# A nanobody against a PUA domain protein from Diplodia seriata

This site on the PUA RNA-binding domain-containing protein of *Diplodia seriata* mixes aromatic rings with acidic and basic side chains, spread over helices, strands and loops. A binder had to cover nonpolar surface without stranding the nearby charges.

Target sequence: MPLVVPGINSTGDKTEEWTNHLLGKKIGDASDNMTFAKKDLPESHRVLKEGDAMTLDHNPDRLNIHVADDGTVRKVTHG

Starting nanobody sequence: QVQLVESGGGLVQPRGSLRLSCAASGFTFRIIAISWYRQAPGKEREMVSTIYGSNGYTNYSDSVKGRFTISRDNAKNTVYLHMNSLKPEDTAVYYCNALTRSGFPWGQGTQVTVSS

This is the structural model for those sequences.
């Protein structure tokens, strides 16, 4: 048995939880299986297209939403 | 701050039914979605179902589709998981979780045991 309580250590990863809600969707006007509403994103976020240069600055609270050319979320990171 | 309290778990016969409740309190207007997760002994936590507040859209894991229904009562700030056709494989601690813009508060869990 792990020494940690379920939900505290395995579910405290904010990147994992945002991935669960964003991966494979597009940013739009409503949150459902196809889209996620822009208004529901954290204040500290950015949308990065493929080929965009990643800055070297580090903001652990900033949500980086990596999208394909068609707008589909491919990856979520924090930093 | 959002707080969640689960209730309604218990011992149930196979093919039986049970309704879980997730009562939300605090700054409930911040809740974007409520999800149910479950964790069986020795297994990783898995998503069961999610309901989104903006449009009422619902999603289900393949293992529960057609058997479980998620719903909400906005007047009571409560989300329900209606579980039908229960199987021993559904035995787990069930947790509710809220998606907010700033965090992912969890409830403490409620045990569901489906006896053979």

Every structure and binding outcome here was computed, and none was measured. Numbering runs sequentially along each chain rather than by an antibody scheme.

Initially, the nanobody's CDR3 rested on the target's helices through L99 and F104, while its CDR2 met target H21, K25 and the S31–N33 loop. A script chose the mutations, applying each pair to the best design so far.

## The S31–N33 loop and the opposing CDRs

Round 1 scored the variant Y57A/N97K against the target and gave a predicted gain in affinity. In CDR3, N97 had only grazed target E17, whereas the longer, positive K97 packed against it and formed a salt bridge, a plausible source of the gain. In CDR2, A57 kept the tyrosine's contact with target D32 but not N33. The pose shifted, bringing binder I32 onto target F36 and costing binder Y37 its hydrogen bond to E17. Both mutations were kept.

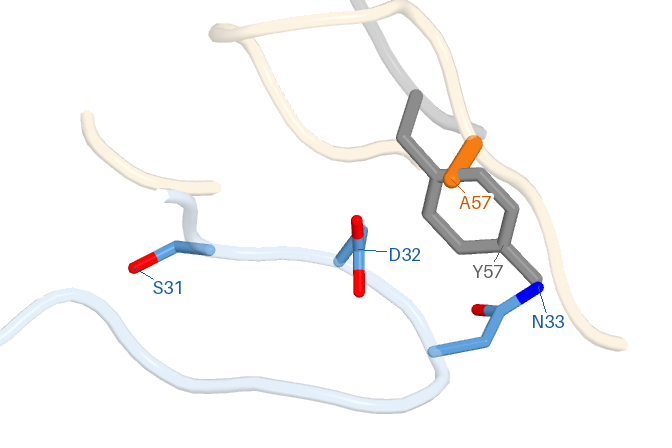
Y57A beside target S31, D32 and N33, with the old side chain gray, the new one orange and target residues blue. Dashes in these pictures mark polar contacts in a single prediction; a bond that most other predictions lack is treated as absent in the text.

Relative to the best design so far, S54Y/R101Y in round 2 was predicted to strongly disfavor complex formation. Binder S54 had hydrogen-bonded to the target's S31 backbone, while R101 had packed on target D40 and bonded to the L41 backbone. The variant had no reliable pose, perhaps because rigid rings suited neither polar setting.

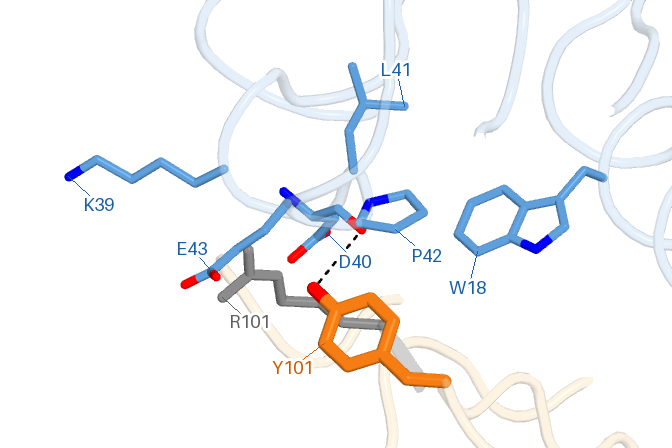
R101Y near target K39, D40 and L41.

For binding the target, A57R/L99F in round 3 was computed to be highly detrimental. A57 had touched target D32, and L99 had nestled among target W18, H21 and F36. The complex could not be modelled with confidence. Although arginine could in principle pair with D32, either larger side chain may have crowded its site.

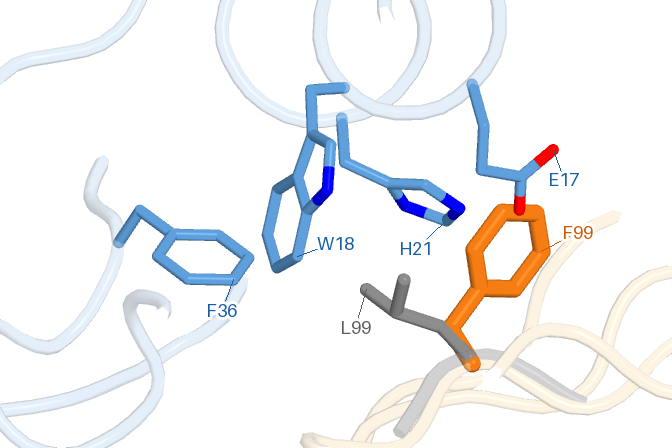
L99F, laid onto the earlier design's pose, with target W18, H21 and F36.

## CDR3 along the helices

Round 4 tested L99I/T100F, with a predicted loss in affinity. Binder I99 retained target H21 but lost W18 and F36, suggesting that branching close to the backbone fitted this patch poorly. F100, like the threonine, only brushed W18. The pose moved, and binder R30 gained a salt bridge to target D40 but also approached the like-charged K39. Binder K97 gained a hydrogen bond to H21, while CDR2 lost its bonds to H21, D32 and N33.

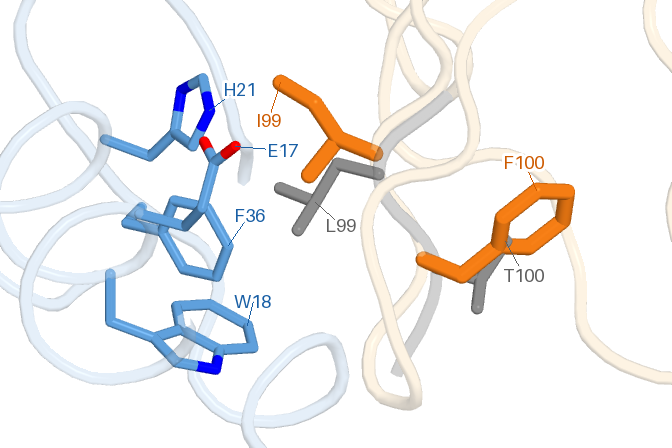
L99I and T100F with target E17, W18, H21 and F36.

In round 5, S54F/F104Y appeared in the prediction to weigh heavily against complex formation, and no dependable pose emerged. Phenylalanine removed the hydroxyl of binder S54, which had bonded to the target loop, while tyrosine added one where F104 had packed on target K14, E17 and W18. Both aromatic replacements of S54 had now fared badly, though neither was tested alone.

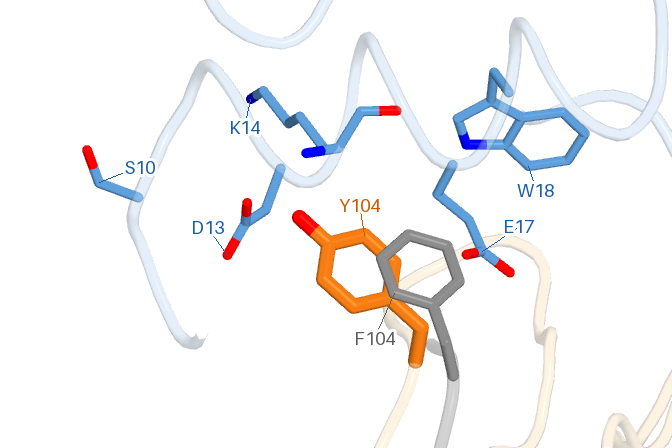
F104Y beside target K14, E17 and W18.

Where binding was concerned, N55S/R101K in round 6 was predicted to be beneficial. Binder N55 had hydrogen-bonded to target D32, and the shorter serine bonded to the S31 backbone instead. K101 kept the positive charge but exchanged the arginine's packing and hydrogen bond for glancing contacts with target W18 and K39–P42. These contacts did not clearly explain the gain. Both mutations were carried forward.

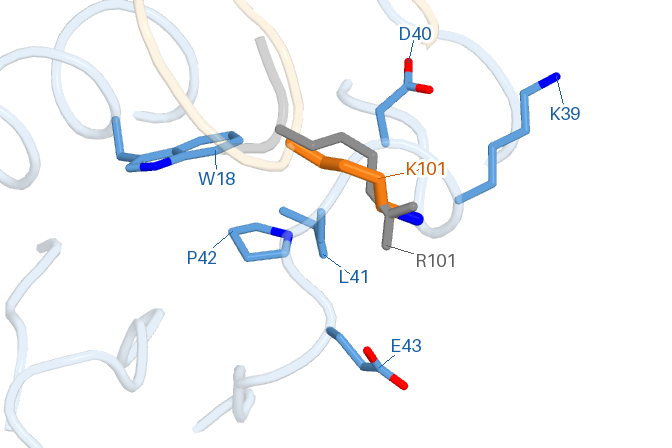
R101K near target W18 and K39–P42.

The round 7 variant, S35A/F104T, showed a large computed loss in affinity and could not be placed reliably. Binder S35 in CDR1 had made only slight contact with target H21, whereas F104 had covered part of a helix. Replacing that broad ring with a small polar side chain was the likelier cause.

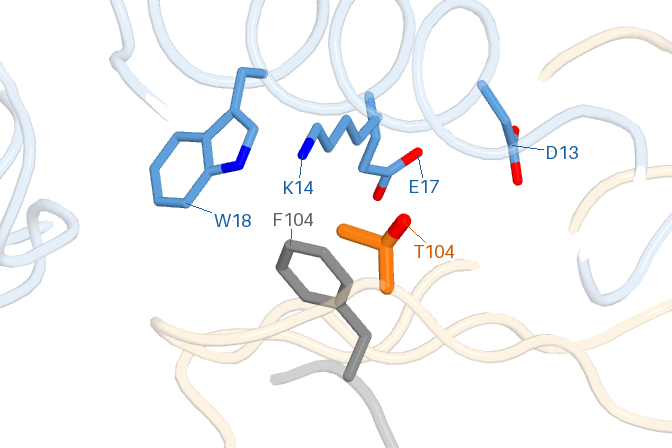
F104T with target D13, K14, E17 and W18.

## Nonpolar packing around W18 and H21

Against the best design so far, Y52A/L99K in round 8 was expected to strongly disfavor the complex, and its pose was uncertain. Binder Y52 had hydrogen-bonded to target H21 and K25 while packing on H21, S31 and D32, a dual role that alanine could not fill. Lysine also introduced a charge where L99 had lain among aromatic rings.

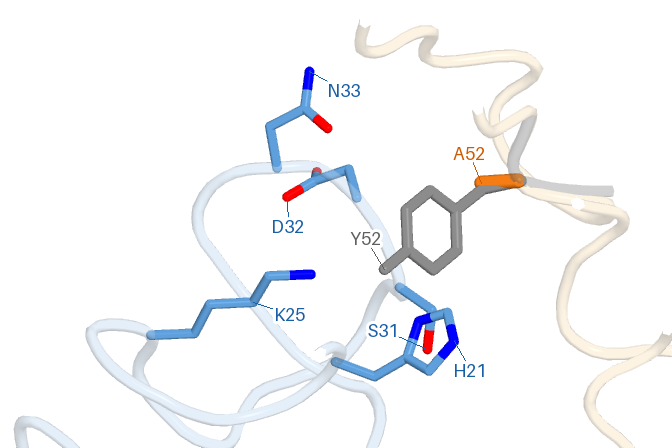
Y52A, laid onto the earlier design's pose, with target H21, K25, S31 and D32.

As for binding, A57G/F104L in round 9 was modelled as detrimental. Without its methyl group, binder residue 57 scarcely reached target D32, and neighboring T58 and N59 lost their hydrogen bonds to target N33, possibly because glycine loosened the loop. L104 kept target K14 and E17 but packed on N9 in place of W18.

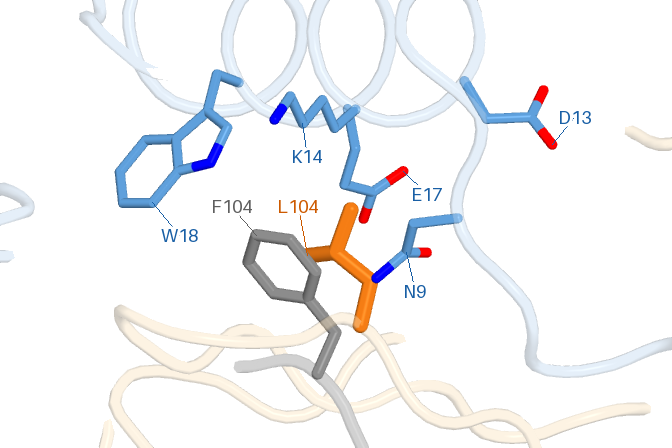
F104L with target N9, K14, E17 and W18.

Round 10 scored L99W/K101R and returned a large predicted loss in affinity, with no trustworthy pose. Arginine at binder position 101, near target D40, had been compatible with a pose in earlier designs. Suspicion therefore fell mainly on tryptophan, probably too bulky for the leucine's place among target W18, H21 and F36.

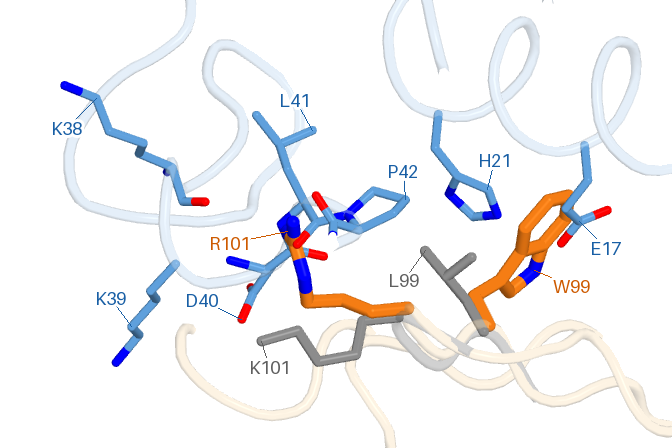
L99W and K101R, laid onto the earlier design's pose, with target E17, H21, K39 and D40.

## CDR1 and CDR2 beside the target's aspartates

Compared with the best design so far, R30S/S55N in round 11 was predicted to disfavor complex formation. In CDR1, serine gave up the arginine's faint contact with target D40. Restoring binder N55 replaced the hydrogen bond to the S31 backbone with light contacts along target A30–D32. This agreed with round 6 in suggesting that serine fitted better, without isolating its effect.

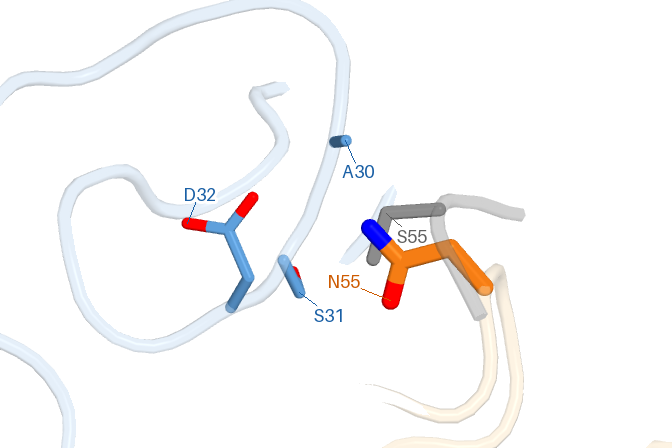
S55N beside target A30, S31 and D32.

For target binding, S55D/A57V in round 12 was computed to be severely detrimental. Binder D55 packed on target S31 without the hydrogen bond and put a negative charge near target D32. V57 reached both D32 and N33, but binder Y52 lost its bond to K25 and its packing on S31 and D32. Repulsion or added bulk may have disturbed that tyrosine.

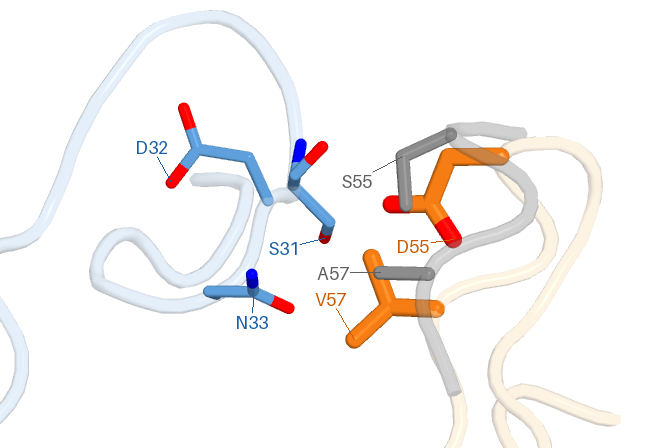
S55D and A57V with target S31, D32 and N33.

Variant I32H/Y52D, in round 13, gave a steep drop in predicted affinity and no credible pose. Binder I32 had packed on target F36 and D40, and histidine made that position more polar. Aspartate removed the ring of Y52, with its reach to target H21 and K25, and could have been repelled by target D32.

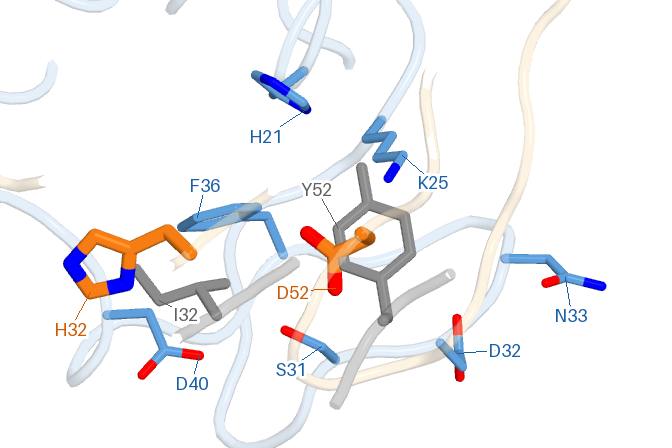
Y52D and I32H with target H21, K25, D32, F36 and D40.

In round 14, I32E/L99V was predicted to make complex formation far less favorable, again without a reliable pose. Glutamate brought a negative charge to a position facing target D40 and F36. Valine was probably too short to span target W18, H21 and F36 as L99 had.

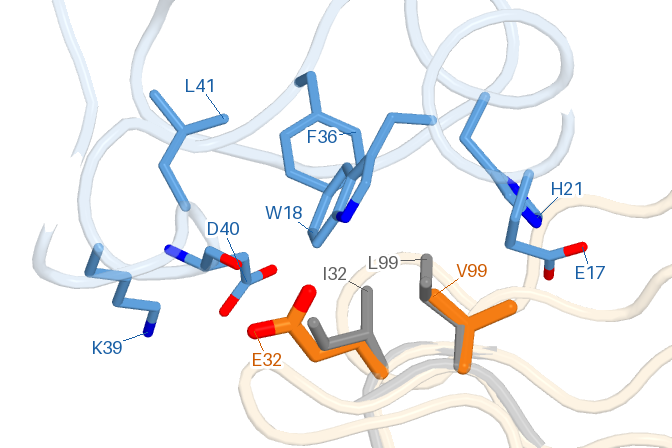
L99V and I32E, laid onto the earlier design's pose, with target W18, H21, F36 and D40.

## The residues flanking L99

As far as binding went, G53S/T100I in round 15 was modelled as beneficial. Neither glycine nor serine at binder position 53 touched the target consistently, and I100, like T100, merely skimmed target W18. Binder L99, however, gained packing on target E17. The mutations may have acted indirectly through loop shape, and both were retained.

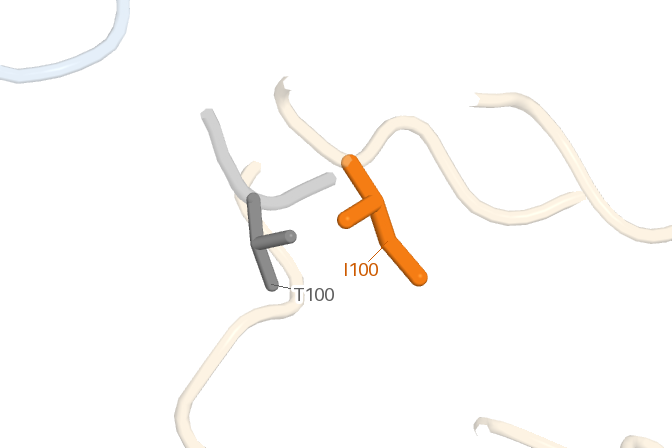
T100I, with no target residue close enough to be drawn.

Round 16 scored K97N/K101R and showed a predicted loss in affinity. Binder K101 had by then settled on target D40 and bonded to the K39 backbone; arginine kept both contacts and added a bond to the L41 backbone. N97, however, forfeited the salt bridge to target E17, and L99 lost its packing there. Framework Y37 and R45 engaged E17 instead, apparently without compensating. As in round 1, the pattern pointed to lysine at 97.

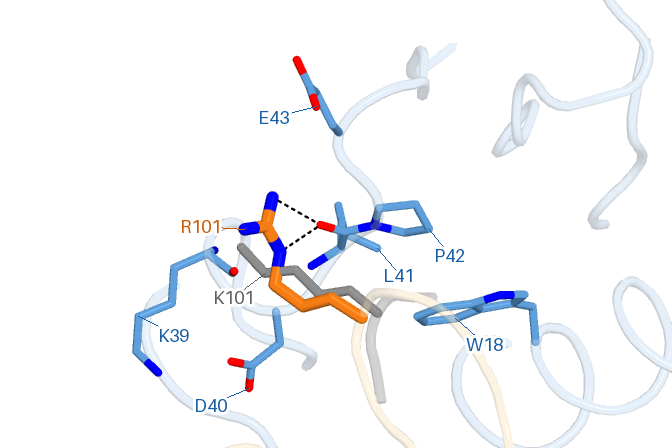
K101R with target K39, D40 and L41.

## The whole interface

The best design came from round 15 and carried G53S, N55S, Y57A, N97K, T100I and R101K. Its predicted binding was far better than that of the starting nanobody, with moderate confidence in the modelled interface.

Final nanobody sequence: QVQLVESGGGLVQPRGSLRLSCAASGFTFRIIAISWYRQAPGKEREMVSTIYSSSGATNYSDSVKGRFTISRDNAKNTVYLHMNSLKPEDTAVYYCKALIKSGFPWGQGTQVTVSS

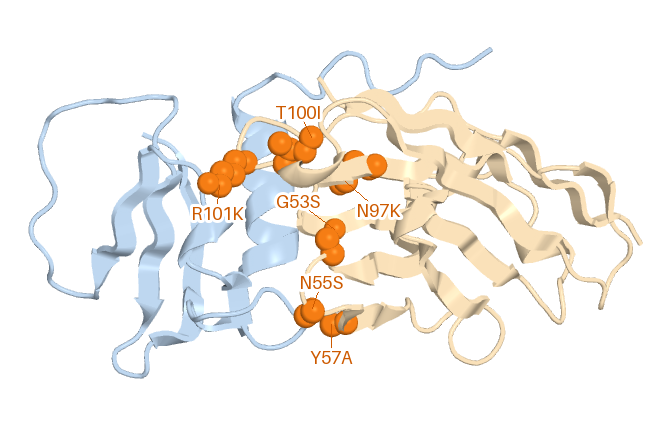
The final complex, with the target pale blue, the binder pale orange and side chains that differ from the start as orange spheres.

Because mutations came in pairs, preferences at single positions remained inferences. The predictions favored a nonpolar center, with binder L99 among target W18, H21 and F36, F104 along D13, K14 and E17, and I32 on F36. Around it, they favored lysines at 97 and 101 facing target E17 and D40, and Y52 bonding to H21 and K25. Beside the S31–N33 loop, they favored small side chains, namely serine at 54 and 55 and alanine at 57, with T58 and N59 bonding to target N33.

They disfavored variants with rings at binder position 54, acids near target D32 or D40, or any tested replacement of I32, Y52, L99 or F104, even the conservative ones.